Q: Let's start with the chemistry. What does this site on the gliding motility lipoprotein GldH ask of a binder?

A: It asks for two things at once. Much of the surface is polar strand, rich in asparagine and glutamine, which rewards well-placed hydrogen bonds. Set into it are a tryptophan, a proline and a few aliphatic side chains that would rather be covered by something greasy or aromatic. Lysines and an arginine add positive charge around the edge.

Q: The binder is a nanobody, numbered sequentially along the chain shown. Here are the two sequences.

Target, GldH: MHDEPWPIPCFFYLDPYLCKKFRLKKGILNYISFFVLLTSYLVLPSCGTVDVFEKNATIPKQVWKSSFKPEITFTIAPNDTARYNIFIVIRHTDAYRYKNIWLNVQTESPGGVVNNQPLNLQLATDNKGWLGSGMDDIFEHRILITNPHDPQRLSPGVYRFKLENIMREDPLKHVMNVGIRLEKAP
Starting nanobody: QVQLVESGGGLVQAGGSLRLSCAASESIFRRSNMGWFRQAPGPEREFVATIDKSDDDGYYRNSVKGRFTISRDNAKNTVYLQMNNMKPEDTAVYYCAAQPTLSEGSLYEYSYWGQGTQVTVSS

Folding the sequences together gives this model.
């Protein structure tokens, strides 16, 4: 009772782990195996341009004191001509008590110019609940803070973003992470 | 064109009080979040306070919480900054600014600015 070639269960269910021990050793099979390996090697890799850059800061113990101003930095390459959409990223638990969050976004540009932008970011509505993506007890929001019709050109160099909680509740509870996301616009 | 006009700046001794006013055109006032910014010598125009167009509650930079109060008078299209217990580090040119809103929250930077008013706190 030998494993006759190609029982229908093994043939179509050719699970790599079940049929590996039964092989037909012919010179042609060696060439096919080598050819498959070679072609797999040639199809890779394609170095794609990274179009999304995201960095997040952890809020200690999920309690955000207004004196805690996490800094997030990005470096724009010297020959980068892309336009960017800039997002605030907020991660919070389902225990977060407000439909919104007020932040001041301080941006230091490579030339040393410092801009401050207080923002009221909507996180929930009455009819939809949380507006972000959620899993279990955690919700993430990616909120565009630049004009969608005029994406930003960024000068080469280091950008420093400081995020300041300016909510009336201080400290602000149930915030897990805050961050900046840059996306290259088409 | 000038659509925001600040007034009420001047000299005050440390510990004193000063009230700034910003008169806005009705069209800007109705559709904008209003804010106060300040600039001392240096590169930073510092956020001070903001008030949402649909809300009478103020939101403040941490260093001024409890000392400064932003408010508005809808009948006069005017926003105010009451500055109490002033300190020498509050010395700056104070700017009124308006941020038009689209439908929810702030998606655009402050795009309307006053000319500024000097506030000087002597020690």
């Amino acid at each position: 009772m030998h494993d006759e070639p190609w029982p229908i269960p093994c043939f179509f269910y050719l699970d790599p782990y079940l049929c590996k021990k039964f092989r037909l050793k012919k010179g042609i099979l060696n060439y096919i195996s080598f050819f498959v390996l070679l072609t797999s090697y040639l199809v890779l890799p394609s170095c794609g341009t990274v179009d999304v850059f995201e960095k997040n800061a952890t809020i200690p113990k999920q309690v955000w004191k207004s004196s805690f101003k996490p800094e997030i930095t990005f470096t724009i390459a010297p020959n980068d001509t892309a336009r960017y959409n800039i997002f605030i990223v907020i991660r919070h638990t389902d225990a977060y008590r407000y439909k919104n969050i007020w932040l001041n976004v301080q941006t230091e540009s490579p030339g040393g110019v410092v801009n401050n932008q207080p923002l009221n970011l909507q996180l929930a509505t009455d009819n939809k609940g949380w507006l972000g993506s959620g899993m279990d007890d955690i919700f993430e929001h990616r909120i565009l803070i630049t004009n969608p019709h005029d994406p930003q050109r960024l000068s080469p160099g280091v950008y420093r973003f400081k995020l300041e909680n300016i909510m009336r509740e201080d400290p602000l509870k149930h915030v897990m992470n805050v961050g900046i996301r840059l996306e290259k616009a088409p | 064109q000038v659509q925001l006009v600040e007034s009420g700046g001047g000299l005050v001794q440390a510990g004193g009080s000063l009230r700034l006013s910003c008169a806005a055109s009705e069209s800007i006032f109705r559709r904008s979040n209003m804010g106060w910014f300040r600039q001392a010598p240096g590169p930073e125009r510092e956020f001070v306070a903001t008030i949402d167009k649909s809300d009478d509650d103020g939101y403040y930079r941490n260093s001024v919480k409890g000392r400064f109060t932003i408010s508005r008078d809808n009948a006069k299209n005017t926003v105010y900054l009451q500055m109490n217990n002033m300190k020498p580090e509050d010395t700056a040119v104070y700017y009124c600014a308006a941020q038009p809103t689209l439908s929810e929250g702030s998606l655009y930077e402050y795009s309307y600015w006053g000319q500024g008013t000097q506030v000087t706190v002597s020690s």

A: Every structure and every gain, loss or tie discussed here is a computed estimate, not a measurement. The starting design is the first current lead, and each mutant is built on the current lead, which changes only when a mutant is predicted to do better. At the start, the binder's framework residues F37, E44 and F47 cover or hydrogen-bond the target strands around N104, V114, N116 and P118, while its CDR2 reaches target W102 and R168.

Q: How would you characterise the binding of D57F/Y59F? In the current lead, binder D57 packs against target R168, and Y59 hydrogen-bonds to target W102 while resting on W102 and R168.

A: Impaired binding is predicted, so the lead stays. The model gives no trustworthy placement for the mutant, so its new contacts are unknown. Phenylalanine keeps the ring of Y59 but drops its hydroxyl, which may matter here, though the two mutations can't be separated.

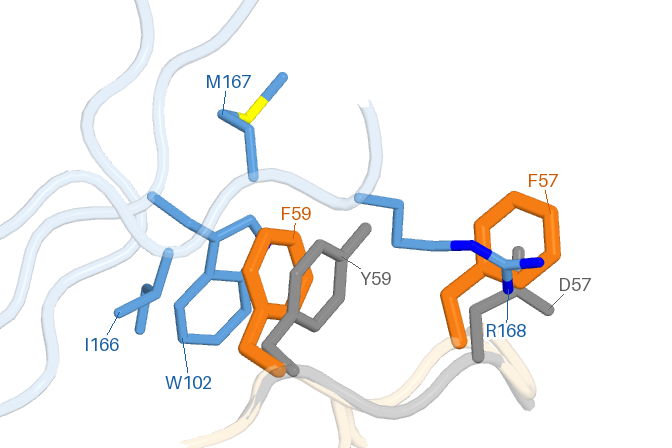
The new side chains of D57F/Y59F in orange and the old ones in gray, laid onto the earlier pose, with target W102, I166, M167 and R168 in blue. The close-ups each come from a single predicted structure, whose polar contacts are dashed; a bond that most other predictions lack is treated as absent in the text.

Q: Does Y59S/E104L/Y108N/Y110E retain less affinity than the current lead? Y59 is in the role just described, E104 has no steady contact, Y108 packs on target N147 and P148, and Y110 packs on target P118.

A: Yes, it is predicted to retain less. Again no reliable pose comes out. Three aromatic rings disappear together, so a loss of nonpolar cover is a fair inference, but no single mutation can be blamed.

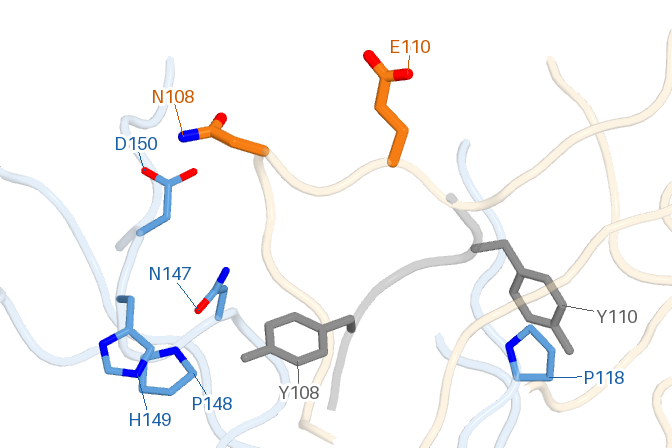
Y108N and Y110E laid onto the earlier pose, beside target P118, N147, P148, H149 and D150.

Q: Were the binder to carry N33R/Y59F/E104A/G105K, how would it fare? N33 only grazes target W102, Y59 is as before, and neither E104 nor G105 makes a steady contact.

A: Likely worse than the current lead, by prediction. The mutant's contacts can't be read with confidence. The set adds two positive charges and removes a negative one near a target surface that already carries lysines and an arginine, which may be unhelpful. Y59F is in the mix too, so the cause stays open.

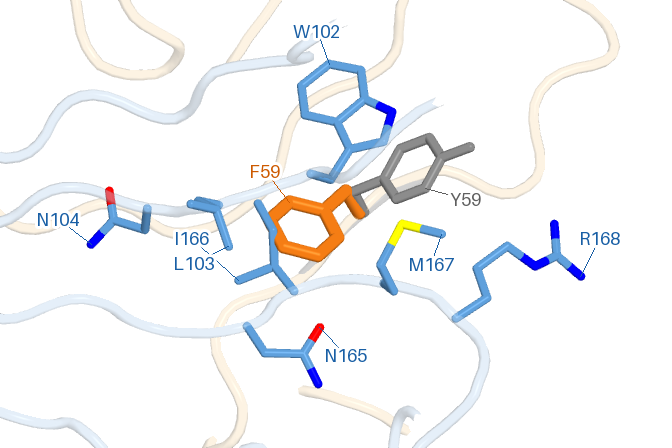
Y59F laid onto the earlier pose, with target W102, L103, N104, N165, I166, M167 and R168.

Q: And Y59S/Y110M? That changes the Y59 contact with target W102 and R168, and the Y110 contact with target P118.

A: The prediction is impaired binding, and the lead is unchanged. Where the new side chains settle is uncertain. Serine is far smaller than tyrosine and methionine has no ring, so lost aromatic surface is a reasonable suspicion for the pair.

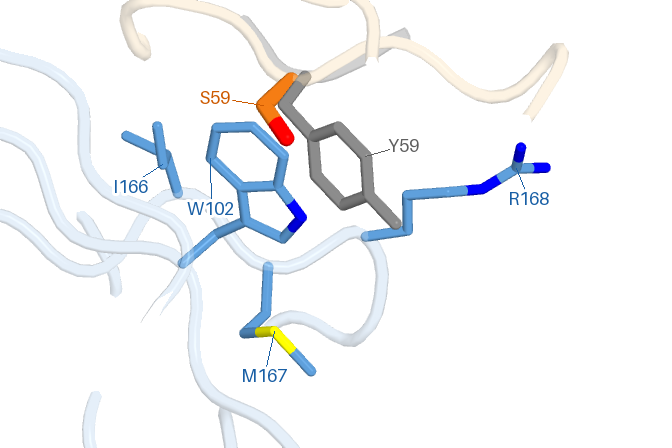
Y59S laid onto the earlier pose, near target W102, I166, M167 and R168.

Q: Does N33E/Y59I/S106A/E109N hold less affinity than the current lead? N33 grazes target W102, Y59 packs and hydrogen-bonds there, S106 has no steady contact, and E109 just reaches target Q117.

A: Yes, less affinity is expected. The model offers no dependable pose to explain it. Isoleucine is greasy but can't form the side-chain hydrogen bond that Y59 makes, which is one possible reason among four mutations.

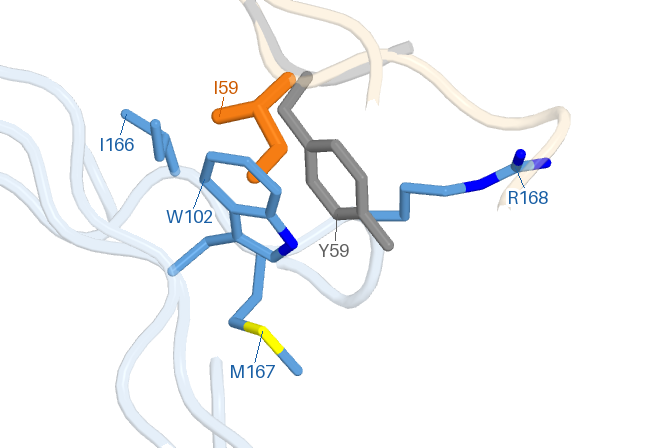
Y59I laid onto the earlier pose, with target W102, I166, M167 and R168.

Q: Now a single mutation, Y110V. How would the binder fare with it?

A: Y110 packs on target P118 in the current lead. With valine there, the mutant is likely worse than the lead, as modelled. Its pose is not reliable, but the result belongs to this position alone. Valine is smaller and has no ring, so it probably covers the proline less well.

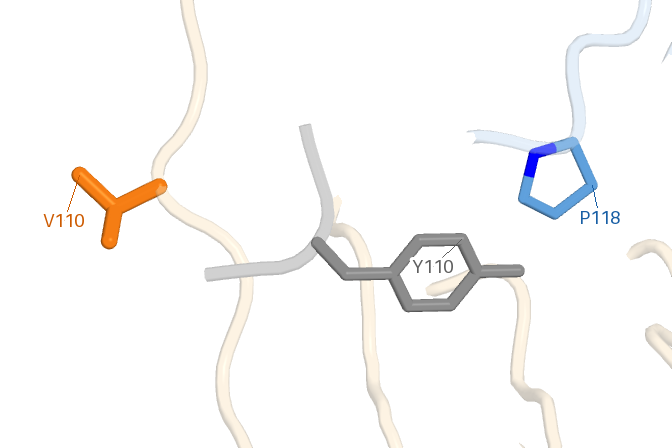
Y110V laid onto the earlier pose, beside target P118.

Q: Characterise D52Y/Y59I. D52 packs on target W102 and hydrogen-bonds to target N120, and Y59 also works on W102.

A: Impaired binding, according to the prediction. No confident contacts can be given for either new side chain. D52Y swaps a small acid for a bulky neutral ring, which may not fit the same polar role, but Y59I could equally be responsible.

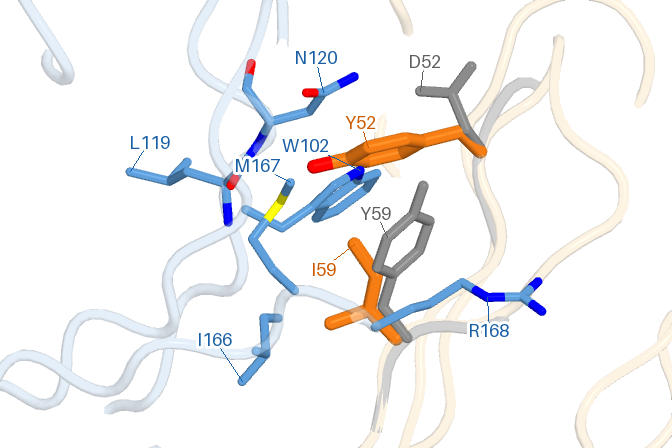
D52Y and Y59I laid onto the earlier pose, with target W102, L119, N120, I166, M167 and R168.

Q: Does L107P retain less affinity than the current lead? L107, in CDR3, lightly brushes target L144, I145 and T146.

A: Yes, the prediction is a loss, and it rests on this mutation alone. The pose is too uncertain to show what replaces those light contacts. Proline stiffens the backbone and has no amide hydrogen to donate, so it may disturb the loop's shape.

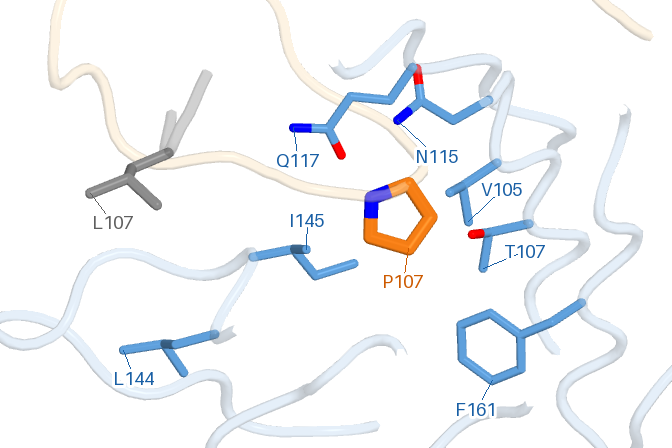
L107P laid onto the earlier pose, near target V105, T107, N115, Q117, L144, I145 and F161.

Q: Were the binder to carry S106Y/E109T, what then? S106 has no steady contact and E109 only skims target Q117.

A: Likely on par with the current lead, by prediction, so the lead stays. Here the pose can be read: Y106 packs on target L144, T109 lightly touches Q117 and I145, and the backbone of binder Y110 gains a hydrogen bond to Q117. The contacts don't explain why these additions bring no predicted benefit.

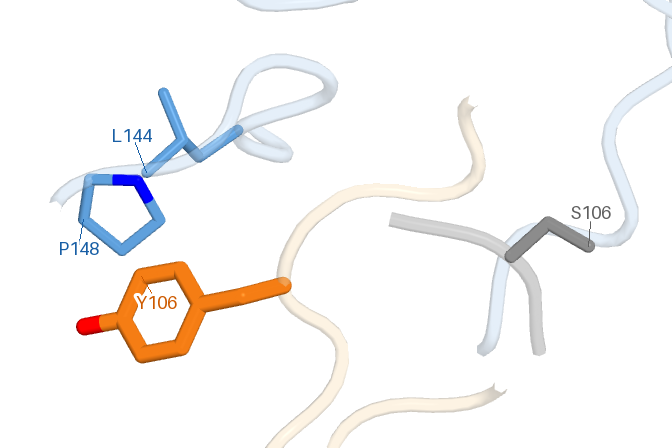
S106Y with the old binder laid onto the new pose, beside target L144 and P148.

Q: What about G58I/G105S/S106G/Y110P? G58 grazes target R168, G105 and S106 have no steady contact, and Y110 packs on target P118.

A: Impaired binding is predicted. The model can't place the mutant confidently. Since Y110V alone is also predicted to weaken the binder, losing Y110 is a plausible contributor, and the other three mutations remain unjudged.

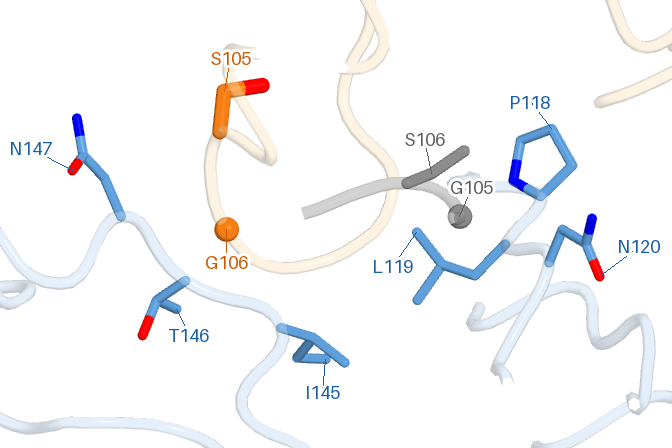
G105S and S106G laid onto the earlier pose, with target P118, L119, N120, I145, T146 and N147.

Q: Does D57Y/Y108F retain less affinity than the current lead? D57 packs on target R168, and Y108 on target N147 and P148.

A: No, it is predicted to hold far more, and it becomes the current lead with both mutations carried forward. Y57 still packs on R168, while F108 keeps N147 and gives up P148. A tyrosine ring offers the arginine a broader surface than a short aspartate does, which may help. The two mutations come together, so their shares are unknown.

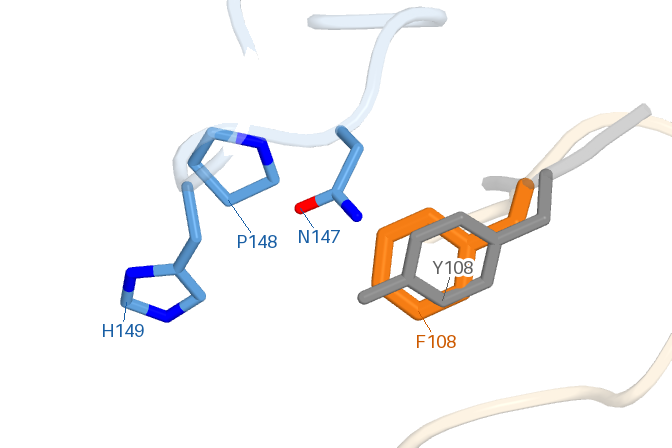
Y108F beside target N147, P148 and H149.

Q: On that new lead, how would N33D/D56G/Y57D/Y110Q fare? N33 grazes target W102, D56 has no steady contact, Y57 packs on target R168, and Y110 packs on target P118.

A: Likely much worse than the current lead, in the model's estimate, so Y57 stays. No confident pose is available. The mutant loses the rings at both 57 and 110, which fits a need for aromatic cover, but N33D and D56G can't be cleared or blamed.

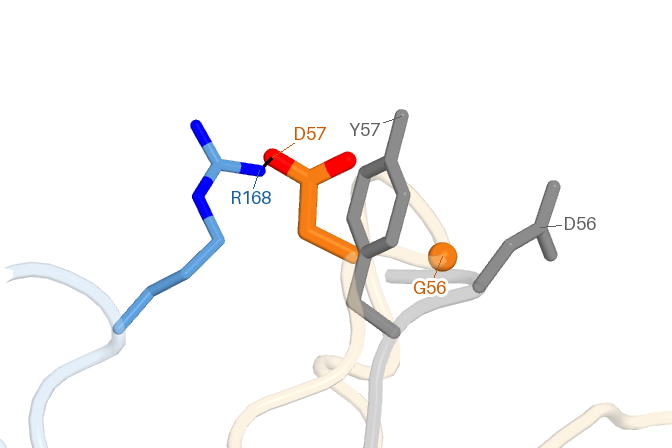
D56G and Y57D beside target R168.

Q: Characterise D56G/Q99F/E109S/S111T. D56 and S111 have no steady contact, Q99 just touches target P118 and L119, and E109 does the same with Q117.

A: Greatly improved binding is predicted, and all four mutations enter the current lead. F99 now packs on target W102 and P118, while S109 and T111 only brush Q117 and G56 touches nothing steadily. The whole pose shifts: N33 packs on W102 and D52 gains a hydrogen bond to it, while Y59 loses its own. Covering the tryptophan and proline with a nonpolar ring is a likely help, but the gain belongs to the set.

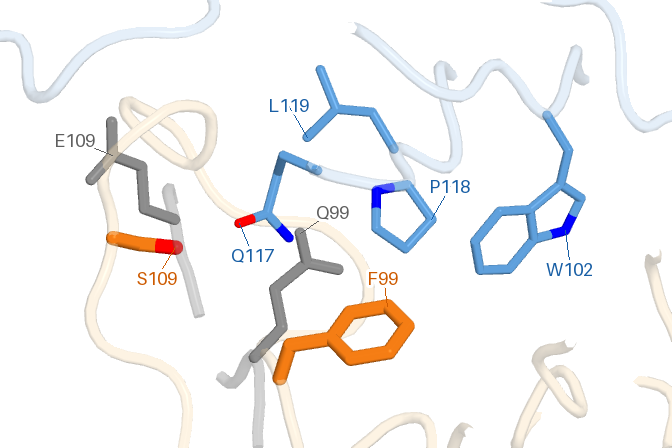
Q99F and E109S with target W102, Q117, P118 and L119.

Q: Does D52E/G105N/L107Q/T111L retain less affinity than this lead? D52 packs on target W102 and hydrogen-bonds to W102 and N120. L107 now packs on target I86, V105, Q117 and I145, with a backbone-to-backbone hydrogen bond to I145. G105 and T111 make only light contacts.

A: Yes, far less is predicted. E52 still packs on W102 and hydrogen-bonds to it and to N100, and L111 packs on Q117, yet Q107 and N105 have no steady contact in a shifted pose. Replacing a greasy leucine with polar glutamine against aliphatic neighbours is a plausible cause, though not an isolated one.

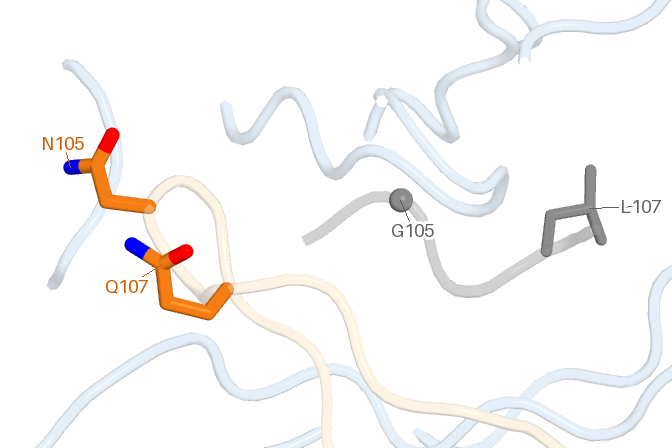
G105N and L107Q with the old binder laid onto the new pose, where no target residue lies close enough to be drawn.

Q: Were the binder to carry S106V alone? S106 now has a backbone-to-backbone hydrogen bond with target I145.

A: Likely on par with the current lead, by prediction, so S106 stays. V106 packs on target T146 but loses the bond to I145, and N33 no longer packs on W102. The new nonpolar contact may offset what is lost.

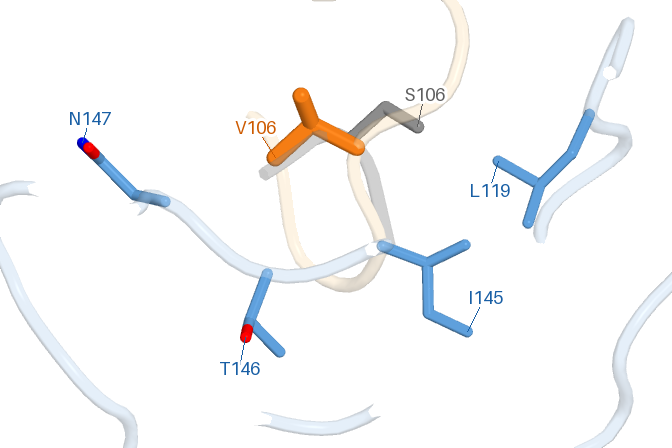
S106V near target L119, I145, T146 and N147.

Q: And S106G, at the same position and on the same lead?

A: Improved binding is predicted, and G106 is carried forward. It also gives up the backbone bond, keeping only light contact with target L119, Q117 and I145, while binder L102 now packs on I145. Glycine's small size may let the loop settle closer, but the contacts alone don't prove that.

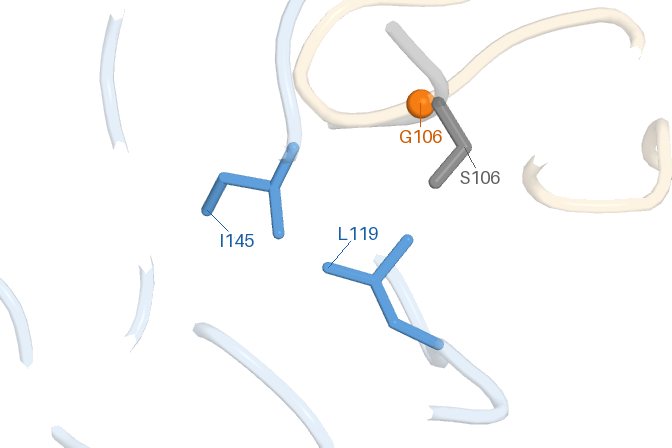
S106G beside target L119 and I145.

Q: Does Y110P retain less affinity than this updated lead? Y110 no longer has a steady target contact.

A: Yes, far less, according to the prediction, and Y110 stays. P110 packs on target V113 and the pose shifts. Y59 gains side-chain hydrogen bonds to the backbone of I166 and R168, but F37 loses P118, and E44 loses its bond to Q106 and its packing on V114. Proline's rigidity may force that trade.

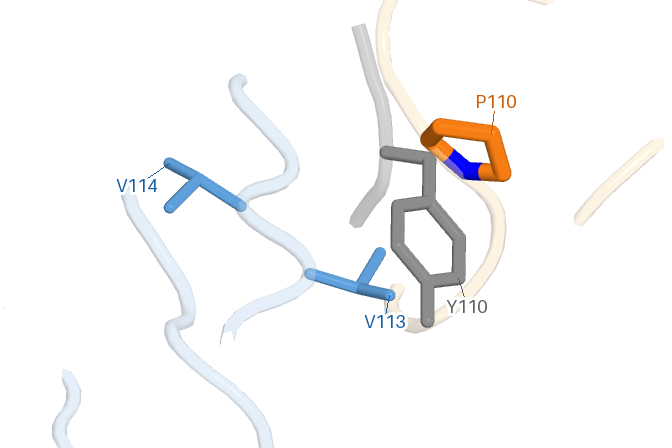
Y110P with the old binder laid onto the new pose, beside target V113 and V114.

Q: So which design stands as the overall best?

A: The lead that took in S106G. It differs from the start by D56G, D57Y, Q99F, S106G, Y108F, E109S and S111T, and its predicted binding is far better than the start's.

Final design: QVQLVESGGGLVQAGGSLRLSCAASESIFRRSNMGWFRQAPGPEREFVATIDKSDGYGYYRNSVKGRFTISRDNAKNTVYLQMNNMKPEDTAVYYCAAFPTLSEGGLFSYTYWGQGTQVTVSS

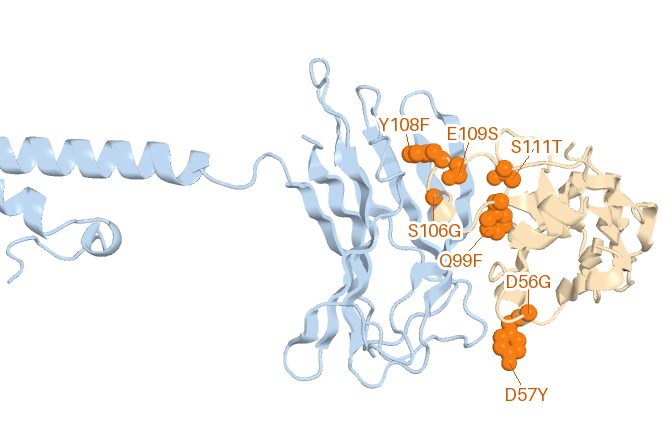
The whole final complex, with the target in pale blue, the binder in pale orange and the side chains that differ from the start as orange spheres.

Q: What, then, does this target want from a binder?

A: The predictions favor aromatic cover first. Position 99 suits a phenylalanine against target W102 and P118, and position 57 a tyrosine on R168, though both arrived with other mutations. Y59 is best kept: every mutant that changes it is predicted to be worse, always in company. Its hydrogen bond to W102 is not essential, since the best design lacks it.

In CDR3, position 107 wants a greasy leucine against I86, V105 and I145, and position 106 favors glycine, with valine merely neutral. Y110 should stay even without a steady contact, because valine and proline each hurt alone. Proline at 107 or 110 is best avoided.

Polar partners matter too. D52 hydrogen-bonds to W102 and N120, E44 to Q106 and N116, and K65 forms a salt bridge with D170. F37 and F47 add nonpolar framework cover around P118. Those framework residues are never mutated here, so their importance is inferred from contacts alone.